The site on this bacterial antibiotic biosynthesis monooxygenase poses a mixed chemical problem. Nonpolar side chains from its helices and strands lie near arginines, an aspartate and exposed backbone groups, so a binder has to cover a greasy surface without leaving polar groups buried and unpaired. The binder here was a nanobody (VHH). All structures and binding outcomes were computational predictions, and none came from an experiment.

Target sequence: MYGLIGKMRATRGQRDAMMDVLLASTGAMPGCLSYIIATDPADADAIWVTEVWTDQASHKASLQLPEVQAAIAKARPIIAGFEFQVETHPVGGFGLPAPEKGS

Starting nanobody: QVQLVETGGGLVQPGGSLRLSCTASGFPQNSIGMNWVRQAPGKGLEWLSSIFPFFGYTTYADSVKGRFTISRDNAKNTLYLQMNSLQPDDTAVYFCAREVRSDDGDSRYYWGQGTQVTVSS

Predicted complex (target, then binder):
């Protein structure tokens, strides 16, 4: 599994609009296992995004989906920054598929 | 202080290839992306490509899609533009630019000095 954790900032007063744009794009994305959008309790303009994918290729393919590209185009004018970005290799957890033995 | 330095320009024949590099230093925390932009003689600025730091999302102008590839090496803090199938109309000064956006939505661009690309037979 392939994981991403990121923090982004909206321009002043635009965090709810940015969340709406991102939430509208969480429809059927092949290979997406989890896609969580959260507010930052310490920063009124900040959003955290936590993603889990079957593999990195599925995440890369999602960036070519027309609805994902449209969401990024709508979000770009109201993004004020990207403060944190990490890749992870999820091994499982509640709400995720169990890892297959020997994979 | 933010500083951007472009290299890799030069003279190339039609159909040729070049790889431009942009080394950046002095980053603002609120940077939203890295860009390639060009200016042909006597013309305005033309945006070519962007790469966002968040998950490596890339976009291209229709005029260069399929021929140009933007990439980034975070370890070297270097942005690249691979240019293939170059034509005389690609002759321009090529700039890398870093976009920084204020909380009010105003953008500020930090530019390099540019590198000349000349495509001529």

Numbering runs sequentially along each chain and follows no antibody scheme. In the starting design, which was the first lead, Ile32 of CDR1 lay against target Ile79, Ala80 and Phe82. CDR2 presented a largely aromatic surface to the helices and strands, while Glu99, Asp103 and Asp104 of CDR3 formed salt bridges with target Arg76, Arg9 and Arg12, respectively.

## Design 1

R101L, D103E and D104E together were predicted to weaken binding, and the starting design remained the lead. Binder Arg101 had hydrogen-bonded to the backbone of target Arg76, Pro77 and Ile79, which a leucine side chain cannot do. That loss may have mattered, but the new complex was too uncertain for its contacts to be read.

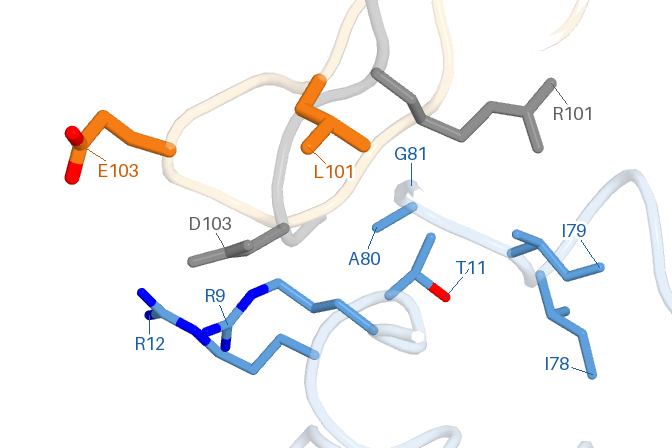
R101L and D103E near target Arg9, Arg12 and Ile79, with old side chains in gray, new ones in orange and target residues in blue. Dashes in these pictures mark polar contacts in a single prediction; the text follows the consensus of the predictions, so the two can differ.

## Design 2

With P53L, F54W and D103Y, predicted affinity was higher. Binder Leu53 kept the proline's contacts. Trp54 retained packing on target Gly6, Met8 and Phe82 and extended it to Lys7, Val49 and Gln85, although a backbone hydrogen bond to Gln85 was lost. Binder Tyr103 gave up the salt bridge to target Arg9, but rested against Thr11, Arg12 and Asp45 and replaced a like-charge approach to Asp45 with a hydrogen bond. Broader packing and relief of repulsion could both have contributed. All three changes were carried forward.

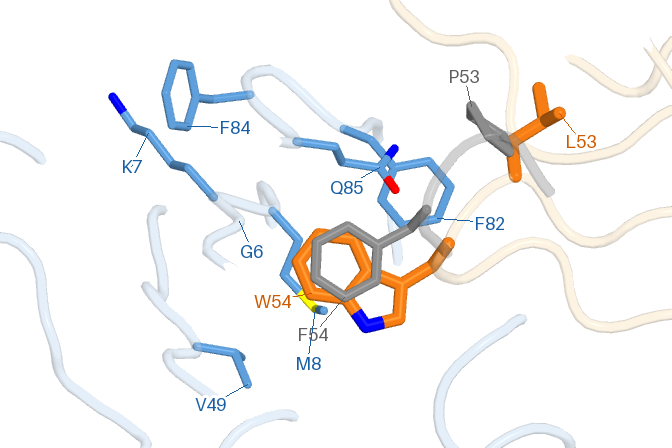
F54W and P53L with target Gly6, Lys7, Met8, Val49, Phe82 and Gln85.

## Design 3

The predicted effect of P28T, Q29S and F52L was positive, making this design the current lead. Binder Ser29 formed a main-chain hydrogen bond with target Phe82, which the glutamine had only grazed. Leu52 kept target Arg76 and Phe82 but no longer reached Ile72 or Ile79, and binder position 28 still made no lasting contact. The new bond may have outweighed the lost packing, though no change was tested alone.

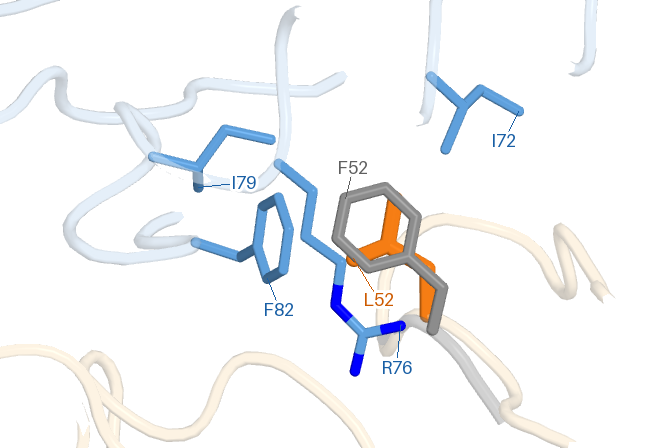
F52L among target Ile72, Arg76, Ile79 and Phe82.

## Design 4

Combining L53Q, R101F and Y103R was predicted to weaken binding greatly, and no reliable binding geometry emerged. In the current lead, Leu53 covered target Phe82, Arg101 bonded to the target backbone and Tyr103 bonded to target Asp45. Phenylalanine lacks arginine's hydrogen-bond donors, one of several possible causes.

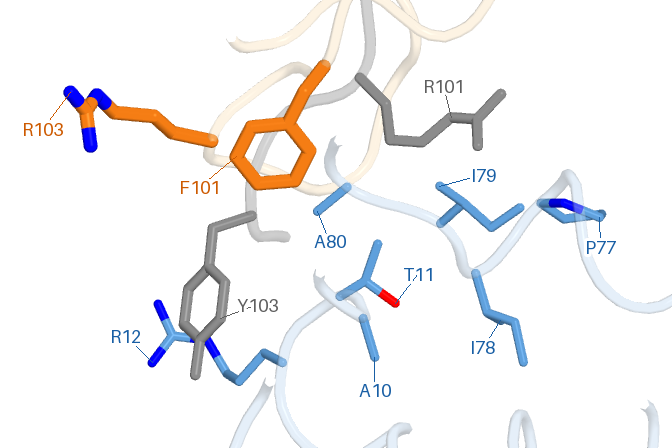
R101F and Y103R, superimposed on the earlier design's pose, near target Thr11, Arg12, Pro77 and Ile79.

## Design 5

W54G, E99Q and Y103E lowered predicted affinity. Binder Gly54 made a backbone hydrogen bond to target Gln85 but had none of the tryptophan's packing, and Gln99 reduced the salt bridge with target Arg76 to a hydrogen bond. Binder Glu103 paired with target Arg9 and Arg12 while bringing negative charge close to Asp45. The new salt bridges apparently did not repay the losses, and the lead was unchanged.

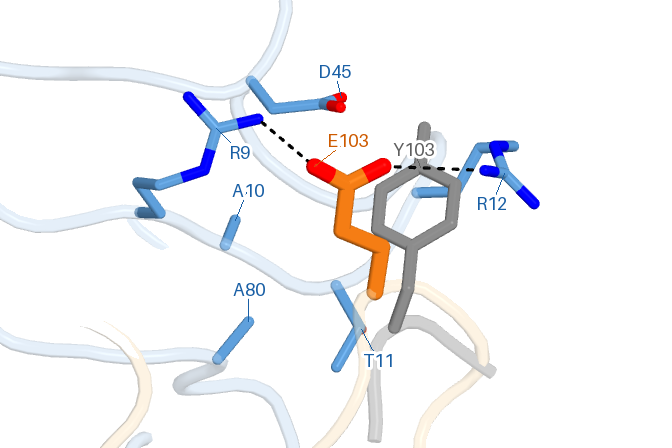
Y103E beside target Arg9, Arg12 and Asp45.

## Design 6

L52P, F55L and D104S had a strongly negative predicted effect. The original residues had packed against target Arg76 and Phe82, lain against Leu4 and Gln85, and paired with Arg12, respectively. Proline may have distorted CDR2, and serine cannot form a salt bridge, but the nanobody could not be placed with enough confidence to check either explanation.

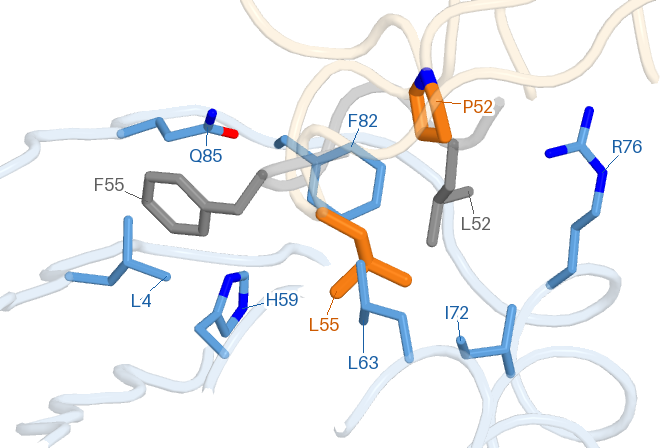
F55L and L52P with target Leu4, Arg76, Phe82 and Gln85.

## Design 7

After F55S, G56I and D104W, predicted affinity was far lower and the bound arrangement was uncertain. The changes removed the ring lying on target Leu4 and Gln85 and the charge paired with target Arg12. They also put a branched side chain in place of a flexible glycine, which might have strained CDR2.

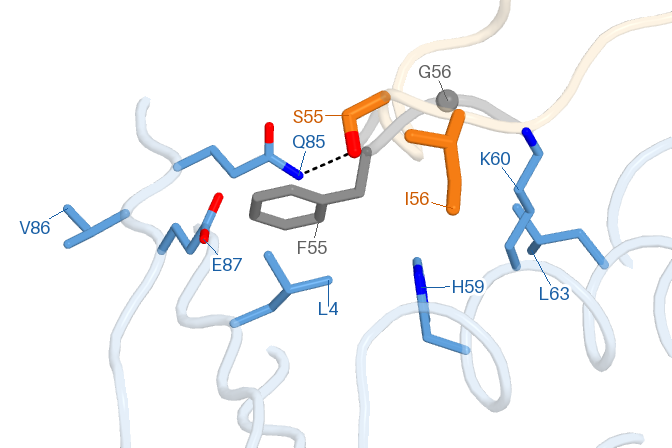
F55S and G56I near target Leu4, His59, Leu63 and Gln85.

## Design 8

G33S, M34L and G56N were predicted to strengthen binding, and all three entered the lead. Their own contacts did not explain this: binder positions 33 and 56 still only brushed target Arg76 and Leu63, and position 34 had no steady partner.

Their neighbours did shift. Binder Phe55 left target Leu4 for the helical residues Leu22 and Ile72, Trp54 gained a backbone hydrogen bond to target Gln85 as Leu53 lost one, and Leu52 released target Phe82. The benefit may therefore have come indirectly, through a reseating of CDR2.

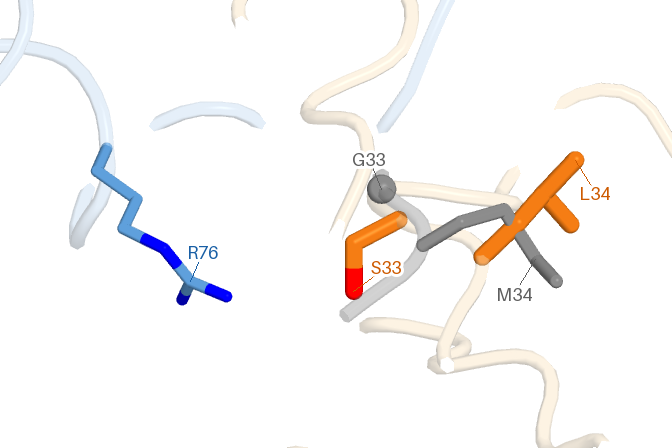
G33S and M34L shown with target Arg76.

## Design 9

Introducing L53R, Y57R and Y103L sharply reduced predicted affinity and left no dependable model of the complex. Arginines replaced residues that had lain against target Phe82, Gln69 and Ile72, a largely nonpolar surface where burying charge would probably be costly. Binder Leu103 also lacked a hydroxyl to offer target Asp45.

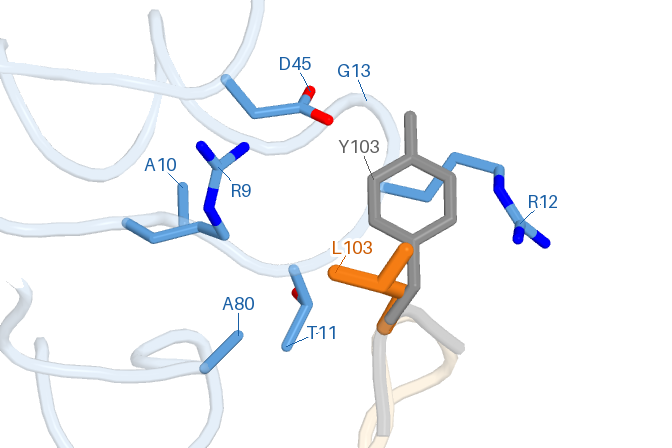
Y103L near target Thr11, Arg12 and Asp45.

## Design 10

For S31L, S33Q and L52D, the predicted effect was large and negative. Both binder serines had made only glancing contact, whereas Leu52 had rested on target Arg76. Aspartate could in principle pair with that arginine, but no trustworthy pose was obtained. Crowding in CDR1 and the cost of stripping water from a carboxylate were both possible reasons.

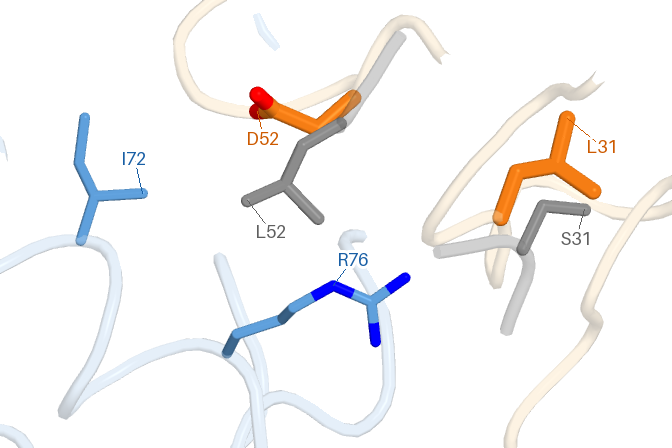
L52D and S31L, overlaid on the earlier design's pose, with target Ile72 and Arg76.

## Design 11

I32L, W54A and Y103D gave lower predicted affinity than the current lead. Binder Leu32 kept target Ile79 but lost Ala80, and Ala54 reached only target Ile79 and Phe82. Binder Asp103 recovered the salt bridge to target Arg9 along with the unfavourable proximity to Asp45. The nanobody also lost the Ser29 backbone bond and some Arg101 packing, suggesting a generally looser fit.

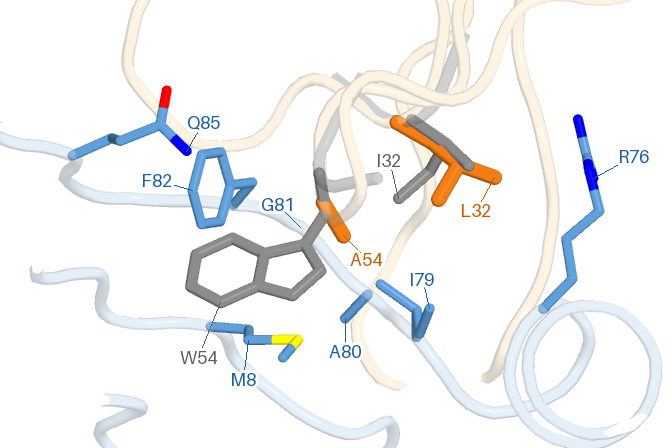
W54A and I32L with target Met8, Ile79, Ala80 and Phe82.

## Design 12

I32L, L52W and Y103Q were predicted to weaken binding markedly. Binder Leu32 added target Phe82 to its contacts, while Trp52 exchanged target Arg76 for Ile72, Ile79 and Phe82. Binder Gln103 still bonded to target Arg12 and Asp45 and now also to Ala10, but its packing moved to Arg9. Meanwhile, binder Phe55 withdrew from target Leu22 and Ile72 and returned to Leu4, possibly displaced by the bulky Trp52.

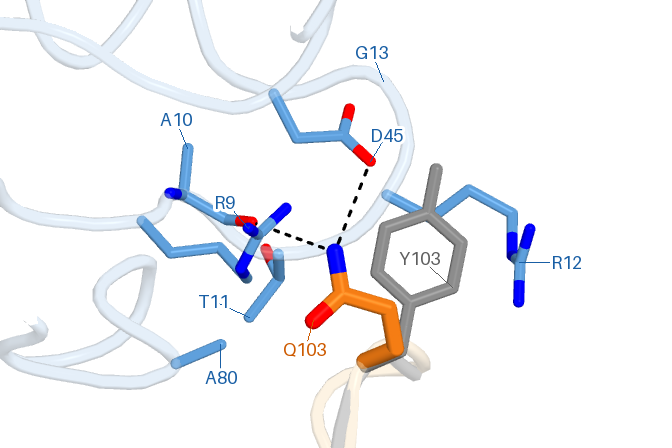
Y103Q beside target Arg9, Ala10, Arg12 and Asp45.

## Design 13

With I32V, F55Y and R101L, predicted affinity fell steeply, and the new contacts could not be established. Binder Phe55 had sat among target Leu22, Ile72, Ala75 and Ile79, whose side chains offer a hydroxyl no partner. Val32 shortened the side chain facing target Ile79 and Ala80, and Leu101 could not reproduce the arginine's bonds to the target backbone. Any of these might have contributed.

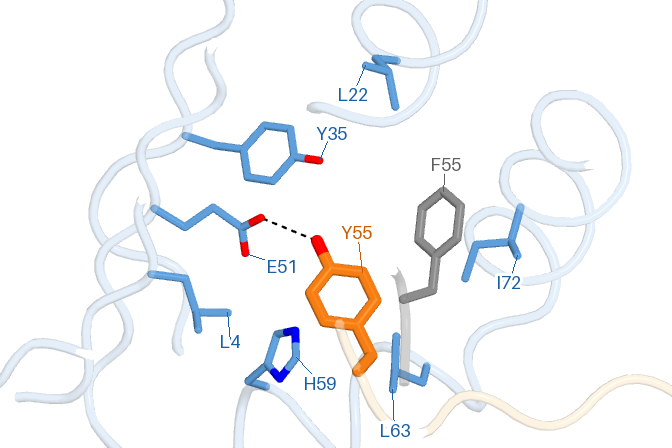
F55Y with target Leu4, Leu22, Tyr35, Glu51 and Ile72.

## Design 14

W54Y, N56H and Y103H produced much weaker predicted binding. Binder Tyr54 kept the tryptophan's packing except on target Lys7 and hydrogen-bonded to target Glu51, while His56 bonded to target Gln85. Binder His103 retained the main-chain bond to target Arg12 and leaned on Arg9, but lost the tyrosine's packing and its bond to Asp45. These losses may have mattered, although the contacts did not account for the size of the drop.

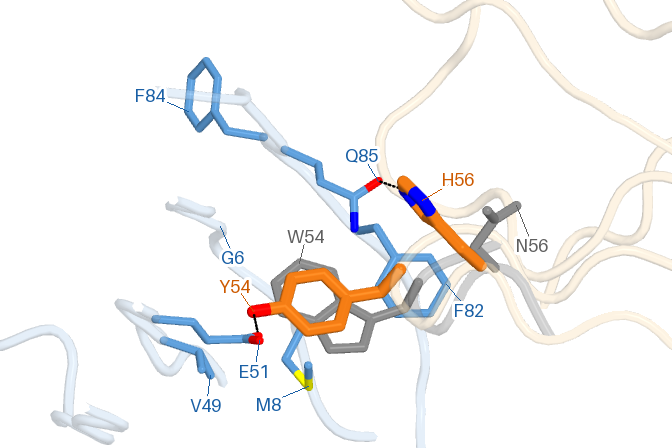
W54Y and N56H near target Met8, Val49, Glu51 and Gln85.

## Design 15

The changes S31T, W54A and Y103D had a negative predicted effect. Binder position 31 remained peripheral, and Ala54 touched only target Met8 and Ile79. Binder Asp103 traded the tyrosine's side-chain contacts for a salt bridge to target Arg9, and Arg101 lost target Thr11. As in design 11, reduced aromatic packing was a plausible cause.

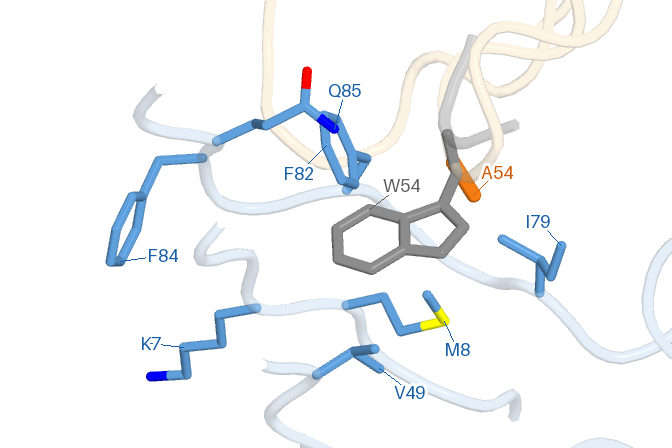
W54A with target Met8, Val49, Ile79 and Phe82.

## Design 16

S29A, L53R and N56M left predicted affinity far below that of the current lead. Binder Ala29 kept the main-chain bond to target Phe82, Arg53 still lay on that ring, and Met56 lost only a faint contact with target Leu63. Nearby, binder Trp54 lost target Lys7, and Phe55 lost target Leu22 and Ala75. A charge at position 53 may have unsettled CDR2, but such modest differences explained the result only in part.

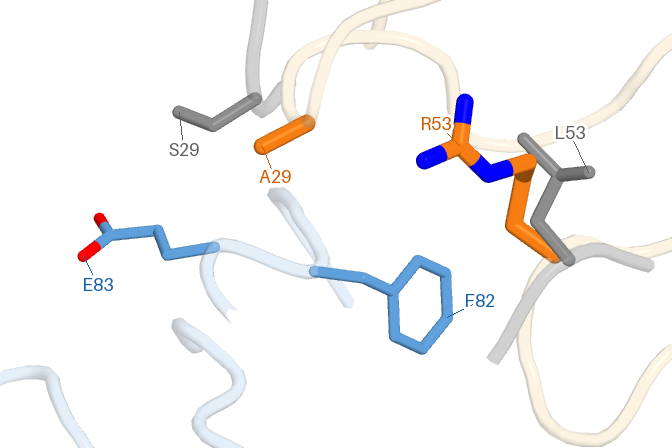
S29A and L53R beside target Phe82 and Glu83.

## Design 17

W54A, Y103D and R108T were predicted to weaken binding. Binder Ala54 retained only target Phe82, Asp103 again sat near both target Arg9 and Asp45, and position 108 had no stable contact before or after. W54A and Y103D had now fared similarly alongside different third changes, which implicated the pair without separating its members.

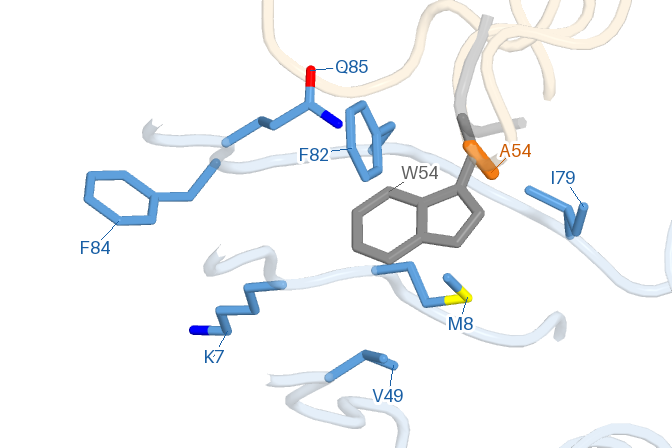
W54A shown with target Lys7, Met8, Val49 and Phe82.

## Design 18

The predicted effect of F55L, Y103W and G105R was strongly negative. Binder Leu55 contacted target Leu63 and Ile72 but gave up Leu22, Ala75 and Ile79. Trp103 held target Arg12 while losing Thr11 and Asp45, and binder Arg105 found no steady partner. The unchanged Trp54 also left target Gly6, Lys7 and Val49 and met Leu22, suggesting that the CDR2 rings depended on one another for placement.

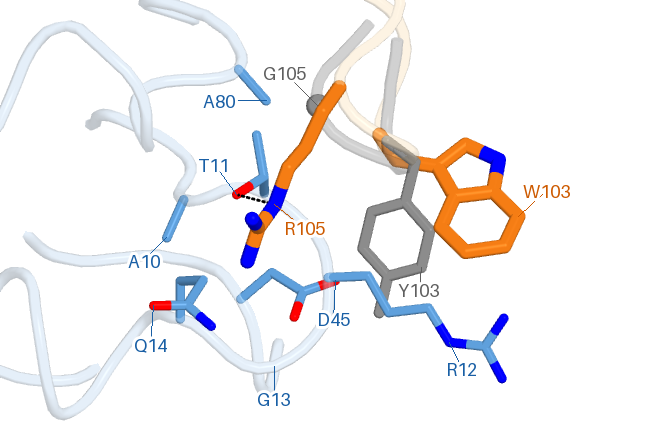
Y103W and G105R near target Thr11, Arg12 and Asp45.

## The final design

Design 8 was the best overall, carrying P28T, Q29S, G33S, M34L, F52L, P53L, F54W, G56N and D103Y. Its predicted affinity was far higher than that of the starting nanobody, and its interface was modelled with moderate confidence.

Final nanobody: QVQLVETGGGLVQPGGSLRLSCTASGFTSNSISLNWVRQAPGKGLEWLSSILLWFNYTTYADSVKGRFTISRDNAKNTLYLQMNSLQPDDTAVYFCAREVRSYDGDSRYYWGQGTQVTVSS

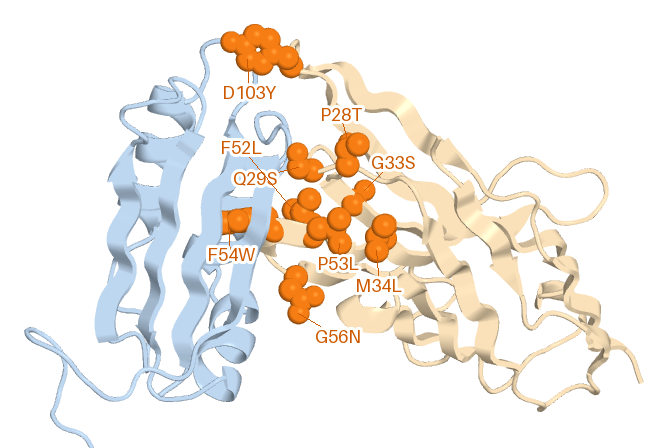
The whole final complex, with the target in pale blue, the binder in pale orange and side chains that differ from the start as orange spheres.

## What the target wants from a binder

The predictions favoured a hydrophobic CDR2, with Trp54 spread across the target's strands and Phe82, and Phe55 among target Leu22, Ile72, Ala75 and Ile79. Around them, binder Ile32, Leu52, Leu53 and Tyr57 supplied uncharged packing surfaces, and position 29 bonded to target Phe82 through its backbone.

In CDR3, they favoured specific polar partners: Glu99 and Asp104 for target Arg76 and Arg12, and Arg101 for the backbone of target Arg76, Pro77 and Ile79. At binder position 103, tyrosine combined packing with a hydrogen bond to target Asp45.

Designs were predicted to bind less well when they shrank Trp54, replaced Phe55, Arg101 or Tyr103, or put charge at binder positions 52, 53 or 57. Because changes always came in groups, these preferences are inferences. On balance, the predictions favoured preserving broad aromatic packing and backbone hydrogen bonds over trading them for extra salt bridges.